# An antibody Fv against a Big-1 domain-containing protein

The starting design is an antibody Fv that lies across the strands of a Big-1 domain-containing protein from Caldilineaceae and reaches into the neighboring loops. The target sequence may represent just one domain of that protein. All structures and binding outcomes here are computational estimates, and none has been measured.

Target: MERVNEQSTAYVTATFRDKTGTAATPTAISYRIDDVATGQEIRDDTAITPAASTVEITLTPADNAMVSATRPIEVHALTVTATYGDADAVRGVYLFEVANLMAVA

Starting design: VH: EVQLVESGGGLVQPGGSLRLSCATSGYTFSDYYMHWMRQAPGKGLEWVAGIDPDDGSTSYADSVKGRFTISVDKSKNTLYLQMNSLRAEDTAVYYCARSVNFFSSTYPGPFDVWGQGTLVTVSS VL: DIQMTQSPSSLSASVGDRVTITCRASQDIRGVLNWYQQKPGKAPKLLIYYTRFLESGVPSRFSGSGSGTDYTLTISSLQPEDFATYYCQQSYSTPYTFGAGTKVEIK

Backbone model:
Amino acid sequence: MERVNEQSTAYVTATFRDKTGTAATPTAISYRIDDVATGQEIRDDTAITPAASTVEITLTPADNAMVSATRPIEVHALTVTATYGDADAVRGVYLFEVANLMAVA
Amino acid sequence: EVQLVESGGGLVQPGGSLRLSCATSGYTFSDYYMHWMRQAPGKGLEWVAGIDPDDGSTSYADSVKGRFTISVDKSKNTLYLQMNSLRAEDTAVYYCARSVNFFSSTYPGPFDVWGQGTLVTVSS
Amino acid sequence: DIQMTQSPSSLSASVGDRVTITCRASQDIRGVLNWYQQKPGKAPKLLIYYTRFLESGVPSRFSGSGSGTDYTLTISSLQPEDFATYYCQQSYSTPYTFGAGTKVEIK
């Protein structure tokens, strides 16, 4: 599980493929961020435009803000949703840790 | 439609060998970690082994290390479990399952699709 | 190895009841905890992954929560089709391990 410092910038690369393993460009891509322990929304659904078969998602300092003032580590979930025309959406969830800078030794 | 179909189960004497197969279809085989789980009659679930079909790295439960070998044939989209030196306690339904590796994470996703299972009975 | 202690081992409930199943890990598993449903003679079915995310097609009456070592599966209003055995499972470190299961029966 990757770890980022609170209120820092981080980058996540997402790659999309069809059922044969060939690179495929979704018609729409969106992502959201939530705290795993509490379910609190950190970022609501945000579109990535233009869509591509590989995208870089920037996790901003606000995306990496701690929900807890006292816990040394939180786990946040990046949920990426891709659609292909009017077909079913594909969803992936990526967990990452956010560390409290004052609590990290 | 994603399908995982196990085969190769049967009755075998202690000390014997058996090879299980899991034929997969309906998805990109190399995008998923593959696993074997087992369930003794009337008991809970146990993870047995896992493999990353992309780089071939494997892991095993201690109870089977040195006796079982997990492998894949990517050209056939097929997962295998070679079981040697079988013991009575290896008697179980064996399930194959996949776990998504969506972001090249070090943790596998959940076991999202399972086969229907194949029974292995080890009896003297 | 990470031991998963699941409770209760069985419970009886009526349709419409709120059901709570708990799972305790022997060490911090950082939310890498999944829940499965298994009906007799069938393969397990994924319900919830990474503590709280519902698998596609799973009814919203199922929910998950927890952190650290303590995790909970909740069925907000039990339905007749929910009779099954429920397993928690950690994917934090190998060997991946399951709880012993919780059998849910109708009164």
């Amino acid at each position: 599980m990757e770890r980022v410092n609170e209120q820092s910038t981080a980058y996540v690369t997402a790659t999309f493929r069809d059922k044969t393993g060939t690179a495929a460009t979704p018609t729409a891509i969106s992502y959201r961020i939530d705290d795993v322990a509490t379910g609190q929304e950190i970022r609501d659904d945000t579109a990535i435009t233009p869509a591509a078969s590989t995208v870089e998602i920037t996790l901003t300092p606000a995306d990496n803000a701690m929900v807890s003032a006292t816990r040394p580590i939180e786990v946040h979930a990046l949920t990426v949703t891709a659609t292909y025309g009017d077909a079913d959406a594909v969803r992936g969830v990526y967990l990452f840790e956010v560390a409290n800078l004052m609590a990290v030794a | 439609e994603v399908q995982l179909v196990e085969s190769g189960g049967g009755l075998v004497q202690p000390g014997g060998s058996l090879r299980l197969s899991c034929a997969t279809s309906g998805y990109t085989f190399s995008d998923y970690y593959m696993h074997w789980m087992r369930q003794a009659p009337g008991k809970g679930l146990e993870w047995v082994a896992g493999i990353d079909p992309d780089d071939g790295s494997t892991s095993y439960a201690d109870s089977v290390k040195g006796r079982f070998t997990i492998s894949v044939d990517k050209s056939k989209n097929t997962l295998y479990l070679q079981m040697n030196s079988l013991r009575a306690e290896d008697t179980a339904v064996y399930y194959c399952a996949r776990s998504v590796n969506f972001f090249s994470s070090t943790y596998p996703g959940p076991f999202d699709v399972w086969g229907q299972g194949t029974l292995v009975t080890v009896s003297s | 190895d990470i031991q998963m202690t699941q409770s209760p081992s069985s419970l009886s409930a009526s349709v419409g009841d709120r059901v709570t199943i708990t799972c305790r890990a022997s060490q911090d598993i950082r939310g890498v905890l999944n829940w499965y449903q298994q009906k007799p003679g069938k393969a397990p079915k994924l319900l919830i992954y990474y503590t709280r995310f519902l698998e596609s097609g799973v009814p919203s009456r199922f929910s998950g929560s927890g952190s650290g070592t303590d995790y909970t599966l909740t069925i907000s209003s039990l339905q007749p089709e929910d009779f099954a055995t429920y397993y928690c499972q950690q994917s934090y470190s190998t060997p991946y391990t399951f709880g012993a299961g919780t059998k849910v029966e109708i009164k």

Numbering runs sequentially along each chain. Binder residues are labelled VH or VL, and unlabelled residues belong to the target.

The VL chain lays aromatic side chains on the strands: VL Y50 against V93 and L95, VL F53 against A77 and V93, and the framework residue VL Y49 against V93, with a hydrogen bond to R91. VL R52 rests on loop residue G39, while VL R30 forms a salt bridge with E97 close to the like-charged R3.

In CDR-H3, VH F103 meets A14 and Y94, and VH T106 and VH Y107 hold the N-terminal M1. From CDR-H1, VH D31 pairs with R17 and VH T28 hydrogen-bonds to the G21 backbone.

## CDR-L2, CDR-H3 and their neighbors

The first candidate is VL Y50S/F53W, and the prediction, in short, is much worse. Both original rings cover V93, and with the mutations the model cannot place the binder with confidence. Serine removes most of one ring's nonpolar surface, while tryptophan needs more room than phenylalanine. Either could be responsible, and the starting design remains the running best.

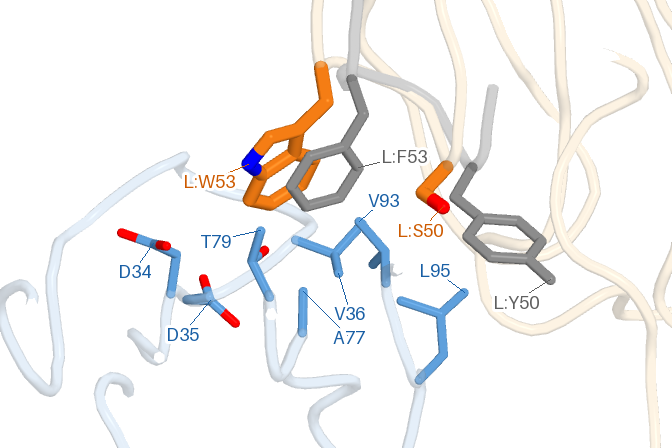
VL Y50S/F53W near target A77, V93 and L95, with old side chains in gray, new ones in orange and target residues in blue. In every panel, a dashed line is a polar contact in that particular model; only those that persist from model to model count as bonds in the text.

Carrying VH S99A/T106N, the binder is predicted to be stronger than the running best. VH position 99 makes no lasting contact with either side chain. VH N106 trades the threonine's hydrogen bond to the M1 backbone for one to the L95 backbone, and lies against Y94. Meanwhile VH Y107 picks up a bond to the M1 backbone and VH F103 reaches G92. The longer amide may suit the exposed backbone of this strand, though the two mutations are not tested separately. Both are carried forward.

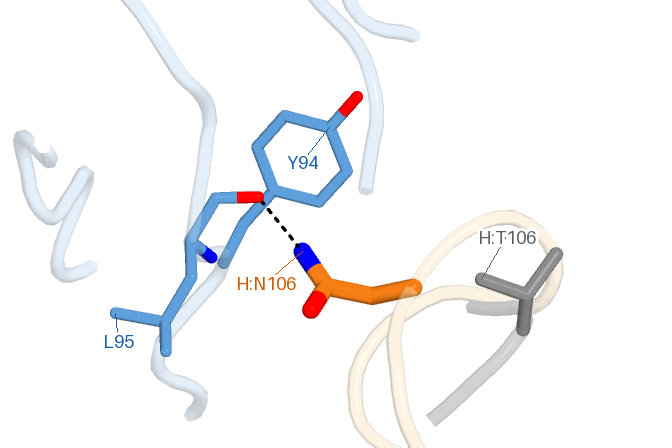
VH T106N beside target Y94 and L95, with the old binder laid onto the new pose.

When introduced into this binder, VL V32F/Y50V/R52F is expected to impair binding severely. VL V32 only grazes M1 and L95, but VL Y50 covers V93 and L95, and VL R52 now hydrogen-bonds to the backbone of V36 and A37. Valine has less reach than tyrosine, and phenylalanine cannot donate those bonds. No reliable pose emerges, so the loss cannot be traced to one position.

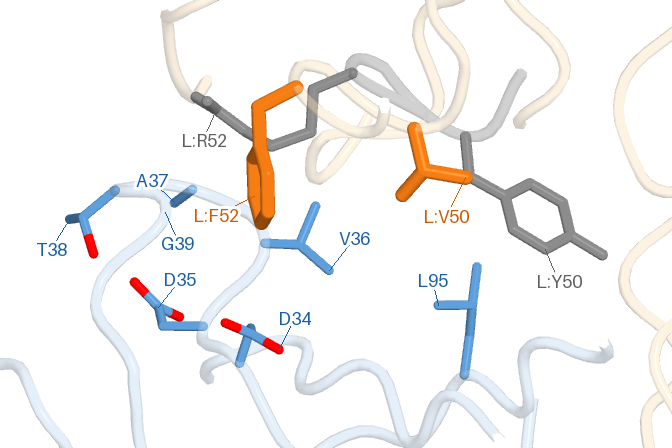
VL R52F and VL Y50V near target V36, A37, G39 and L95.

Modelled binding under VH V100D/S104K with VL G31A is improved. Neither VH position holds a contact before or after. VL A31, however, sets its new methyl group against V36 and V75, where glycine had no lasting contact. Filling a small nonpolar gap is a plausible source of the gain, although the VH mutations could also act through loop shape. VH T28 gains a bond to the K19 backbone, while VH F103 leaves A14 and VH Y107 loses its bond to M1. All three mutations join the running best.

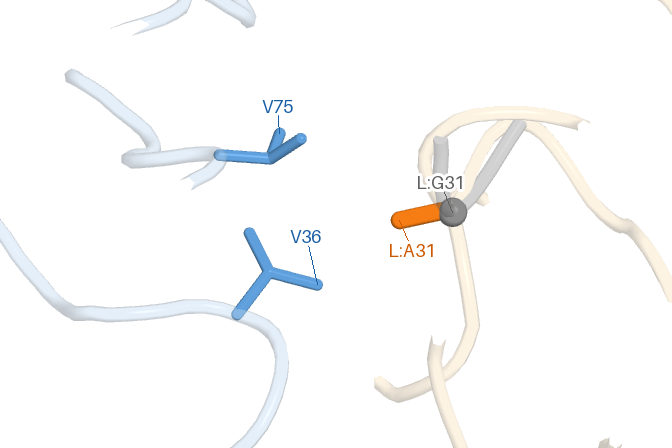
VL G31A beside target V36 and V75.

## The V36 loop, the strand face and the charged rim

If VL R52V is engineered into this binder, the target is predicted to find it a far looser partner. Valine still touches V36 and G39, but the arginine's hydrogen bonds to the V36 and A37 backbone are gone. Nearby packing also slips, as VL A31 leaves V75, VL T51 leaves V36 and VL Y49 moves from V93 to R91. This single mutation suggests that the loop needs a hydrogen-bond donor as well as nonpolar contact.

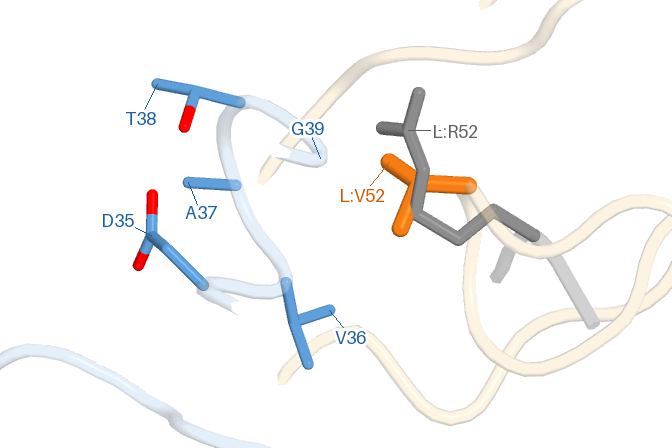
VL R52V against the target stretch from D35 to G39.

For VH F103S with VL F53I, the prediction in a word is worse. In the running best, VH F103 sits on a largely nonpolar patch formed by V12, V80, G92, V93 and Y94, and serine holds none of it. VL I53 keeps V93 but no longer reaches A77. Both mutations give up strand coverage, which probably outweighs a regained salt bridge between VH D31 and R17.

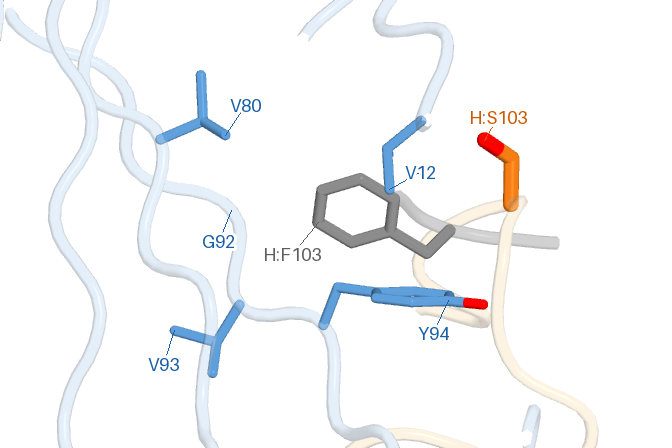
VH F103S beside target V12, V80, G92, V93 and Y94.

With VL R52K, the binder is probably weaker than the running best. Lysine keeps the positive charge and the contact with V36, yet loses G39 and the backbone hydrogen bonds. VL A31 again leaves V75. The loss is smaller than with valine, so length or charge may count for something. Still, arginine's flat guanidinium group can donate to neighboring carbonyls at once, an arrangement that lysine apparently cannot reproduce here.

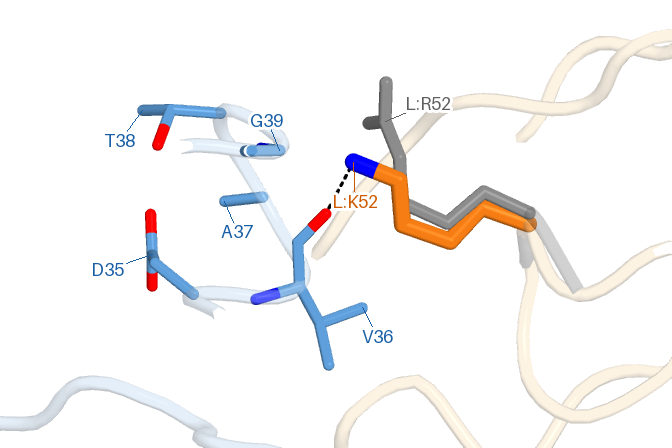
VL R52K next to target V36, A37 and G39.

Introducing VH T28R with VL R30E/Y49I impairs computed binding. VH R28 gives up the threonine's bond to the K19 backbone and, while resting on G21, brings positive charge close to R17. VL E30 removes the repulsion from R3 but replaces the salt bridge to E97 with a like-charge contact. VL I49 keeps V93 and loses the hydrogen bond to R91. Each mutation has a plausible cost, and their shares cannot be separated.

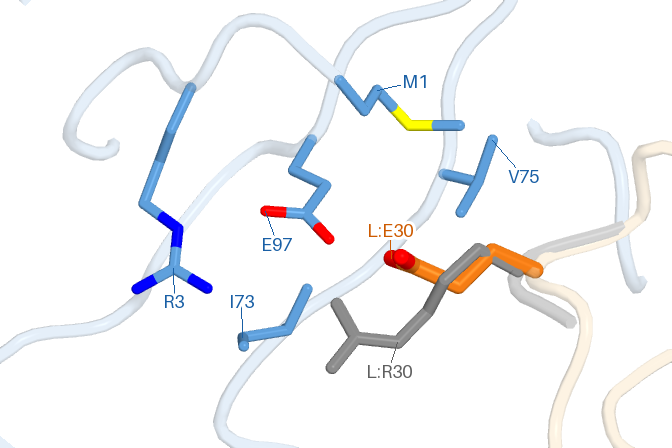
VL R30E among target M1, R3 and E97.

## Along CDR-H3

Under VH P108R, predicted binding is improved. Neither proline nor arginine stays in contact with the target, so the mutated residue's own contacts do not explain the result. Elsewhere, VH F102 gains A14 and VL R30 settles against M1. Removing proline's backbone constraint may let CDR-H3 seat itself differently. This candidate becomes the running best.

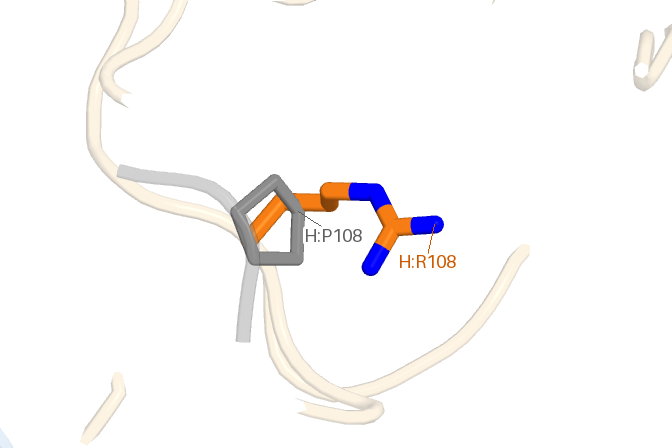
VH P108R, with no target residue near enough to be drawn.

Given VH F102N, the binder is expected to be a looser partner for the target. The phenylalanine lies against A14, F16 and G92, whereas asparagine only brushes R91. Alanine and glycine leave room for a flat ring to approach the strands, and F16 offers an aromatic neighbor. A small polar amide seems a poor substitute on such a surface.

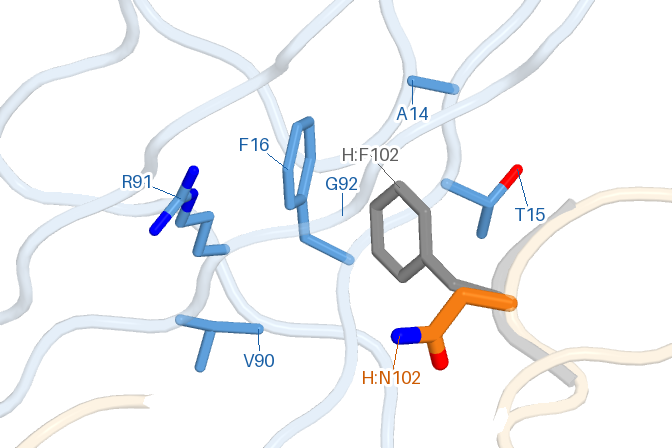
VH F102N near target A14, F16, R91 and G92.

Summed up in a word, VH F103S/Y107S with VL L54P is predicted to be worse. VH S103 retains only Y94 from the phenylalanine's patch. VH S107 loses the tyrosine's packing on M1 and L95 and its bond to the L95 backbone, and VH N106 loses the bond it now makes to M1. VH F102 shifts from A14 toward V80 and Y94, while the VL P54 backbone and VL Y49 form hydrogen bonds to R91. These gains appear too small to replace the missing rings.

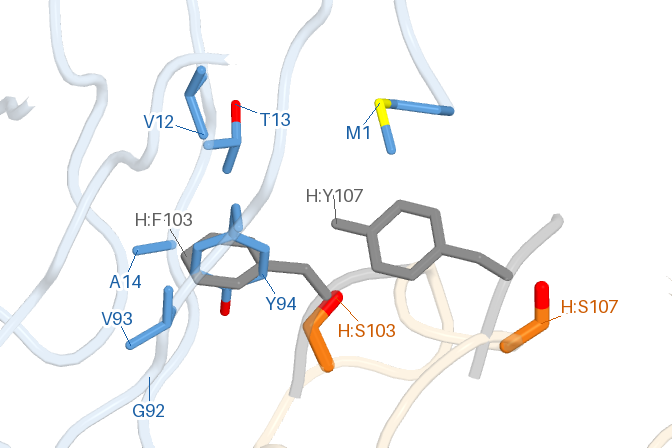
VH F103S/Y107S near target M1, V12, V93 and Y94.

A binder carrying VH D31E/Y107K is likely to be weaker than the running best. VH E31 preserves the salt bridge to R17, although neighboring VH T28 loses its bonds to the D18 and K19 backbone. VH K107 finds no lasting contact where tyrosine engaged M1 and L95. A flexible, charged side chain may prefer solvent to these nonpolar residues, but the longer acid in CDR-H1 could also contribute.

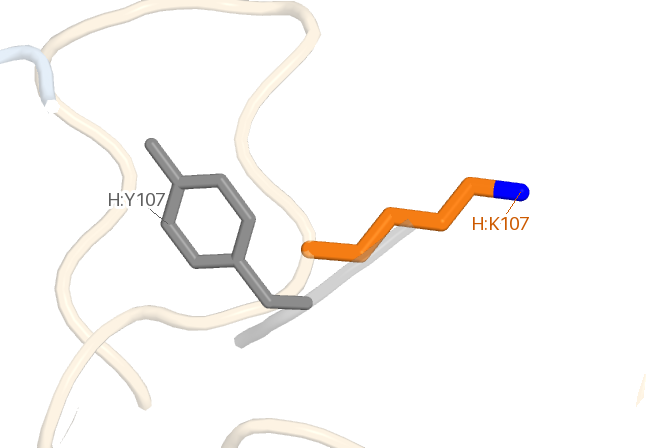
VH Y107K, with the old binder laid onto the new pose and no target residue close enough to show.

On its own, VH F103Y is predicted to impair binding sharply. It adds only a hydroxyl, yet the ring leaves V12, V80, V93 and Y94, keeping G92 and meeting A14 instead. VH F102 in turn loses A14 and F16. The likely reason is that the site fits phenylalanine closely and has no good place for a polar tip, so both rings are disturbed. The loss exceeds that of either candidate with serine here, suggesting that a misfit can cost more than a gap.

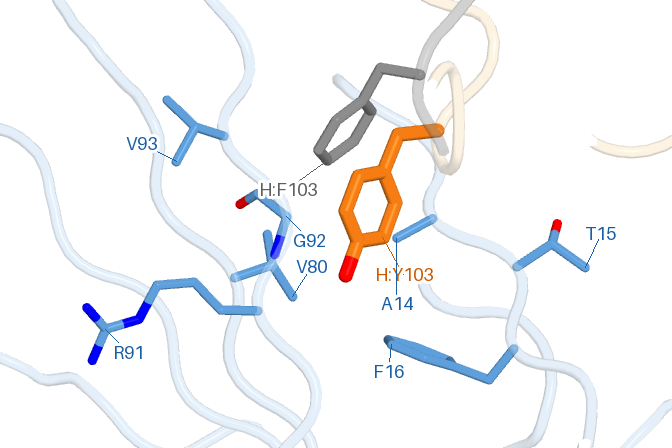
VH F103Y near target A14, F16, V80, G92 and V93.

Computed binding under VH S105D/Y107K is impaired. VH position 105 stays clear of the target as either serine or aspartate. VH K107 again fails to replace the tyrosine on M1 and L95, and VH N106 loses its bond to the M1 backbone. The same lysine has now accompanied a loss with different partner mutations, which points toward VH position 107 without isolating it.

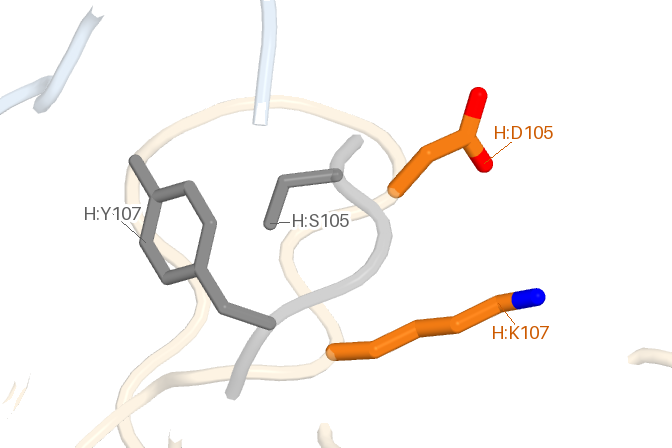
VH S105D/Y107K, with the old binder overlaid on the new pose and no target residue within drawing range.

## The strand from V90 to L95

If VL Y50S is made alone, the target should, by prediction, find the binder a much looser partner. Serine still touches L95 but cannot span to V93. The effect extends to the other chain, where VH Y107 loses its packing on M1 and its bond to L95, and VH F102 leaves A14. VL Y50 thus seems both to cover the strand and to support CDR-H3. This mutation could by itself account for much of the first candidate's loss.

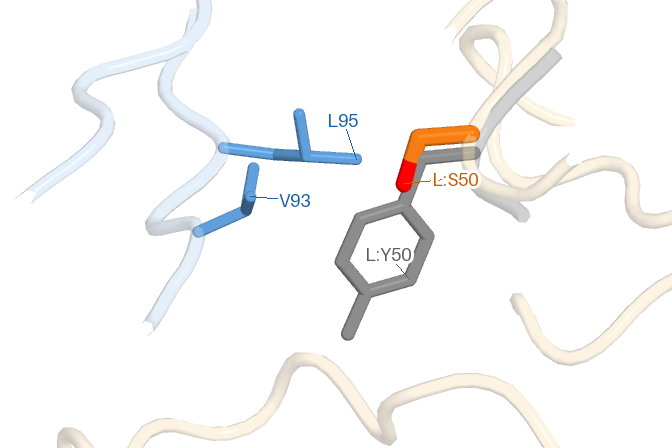
VL Y50S beside target V93 and L95.

For VH N101P/F102W/Y107K, the computed verdict is far worse. VH W102 keeps F16 and G92 and extends to V90 and R91, but gives up A14. VH P101 has no lasting contact, like the asparagine before it, though it may constrain the loop. VH K107 is again disengaged, and VH N106 and VH T28 lose their hydrogen bonds to the target backbone. The drop is larger than in the other candidates with this lysine, so the proline, the tryptophan or both probably add to the cost.

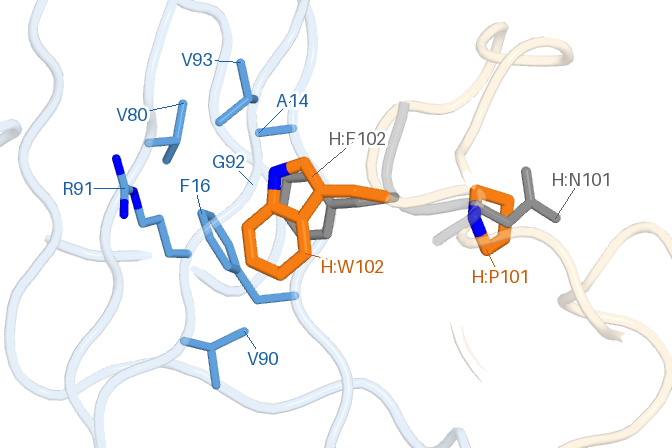
VH N101P/F102W near target A14, F16, V90, R91 and G92.

## The interface as a whole

The best design overall carries VH S99A/V100D/S104K/T106N/P108R and VL G31A. It is predicted to bind far better than the starting design, with a confidently modelled interface.

Final design: VH: EVQLVESGGGLVQPGGSLRLSCATSGYTFSDYYMHWMRQAPGKGLEWVAGIDPDDGSTSYADSVKGRFTISVDKSKNTLYLQMNSLRAEDTAVYYCARADNFFKSNYRGPFDVWGQGTLVTVSS VL: DIQMTQSPSSLSASVGDRVTITCRASQDIRAVLNWYQQKPGKAPKLLIYYTRFLESGVPSRFSGSGSGTDYTLTISSLQPEDFATYYCQQSYSTPYTFGAGTKVEIK

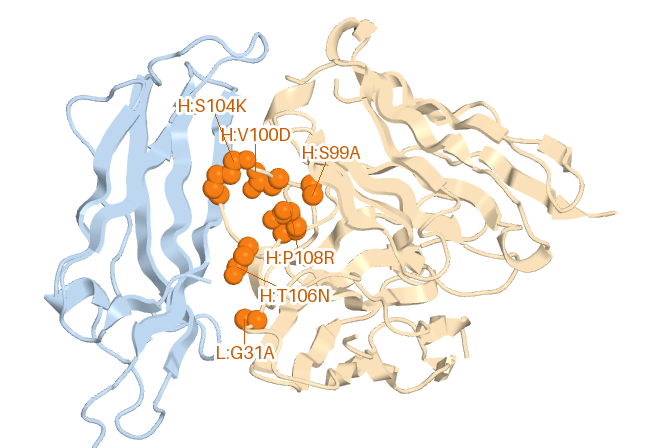
The whole final complex, with the target in pale blue, the binder in pale orange and side chains that differ from the start as orange spheres.

The predictions favor aromatic coverage of the target's strands. Single mutations support phenylalanine at VH 102 against A14, F16 and G92, phenylalanine at VH 103 on the patch from V12 and V80 to Y94, and tyrosine at VL 50 across V93 and L95. Tyrosine at VH 107 and phenylalanine at VL 53 also appear useful, though that evidence comes only from combined mutations.

Around this core, the models favor arginine at VL 52 to bond with the V36 and A37 backbone. Alanine at VL 31 against V36 and V75, and asparagine at VH 106 beside M1, belong to improved combinations. At the rim, the best design pairs an acid at VH 31 with R17 and a base at VL 30 with E97. Positions away from the target can matter too, as arginine in place of proline at VH 108 shows.

What the predictions disfavor is replacing the contacting rings with small or charged side chains, placing like charges beside R17 or E97, and assuming that a conservative swap is safe. Both tyrosine at VH 103 and lysine at VL 52 weaken modelled binding.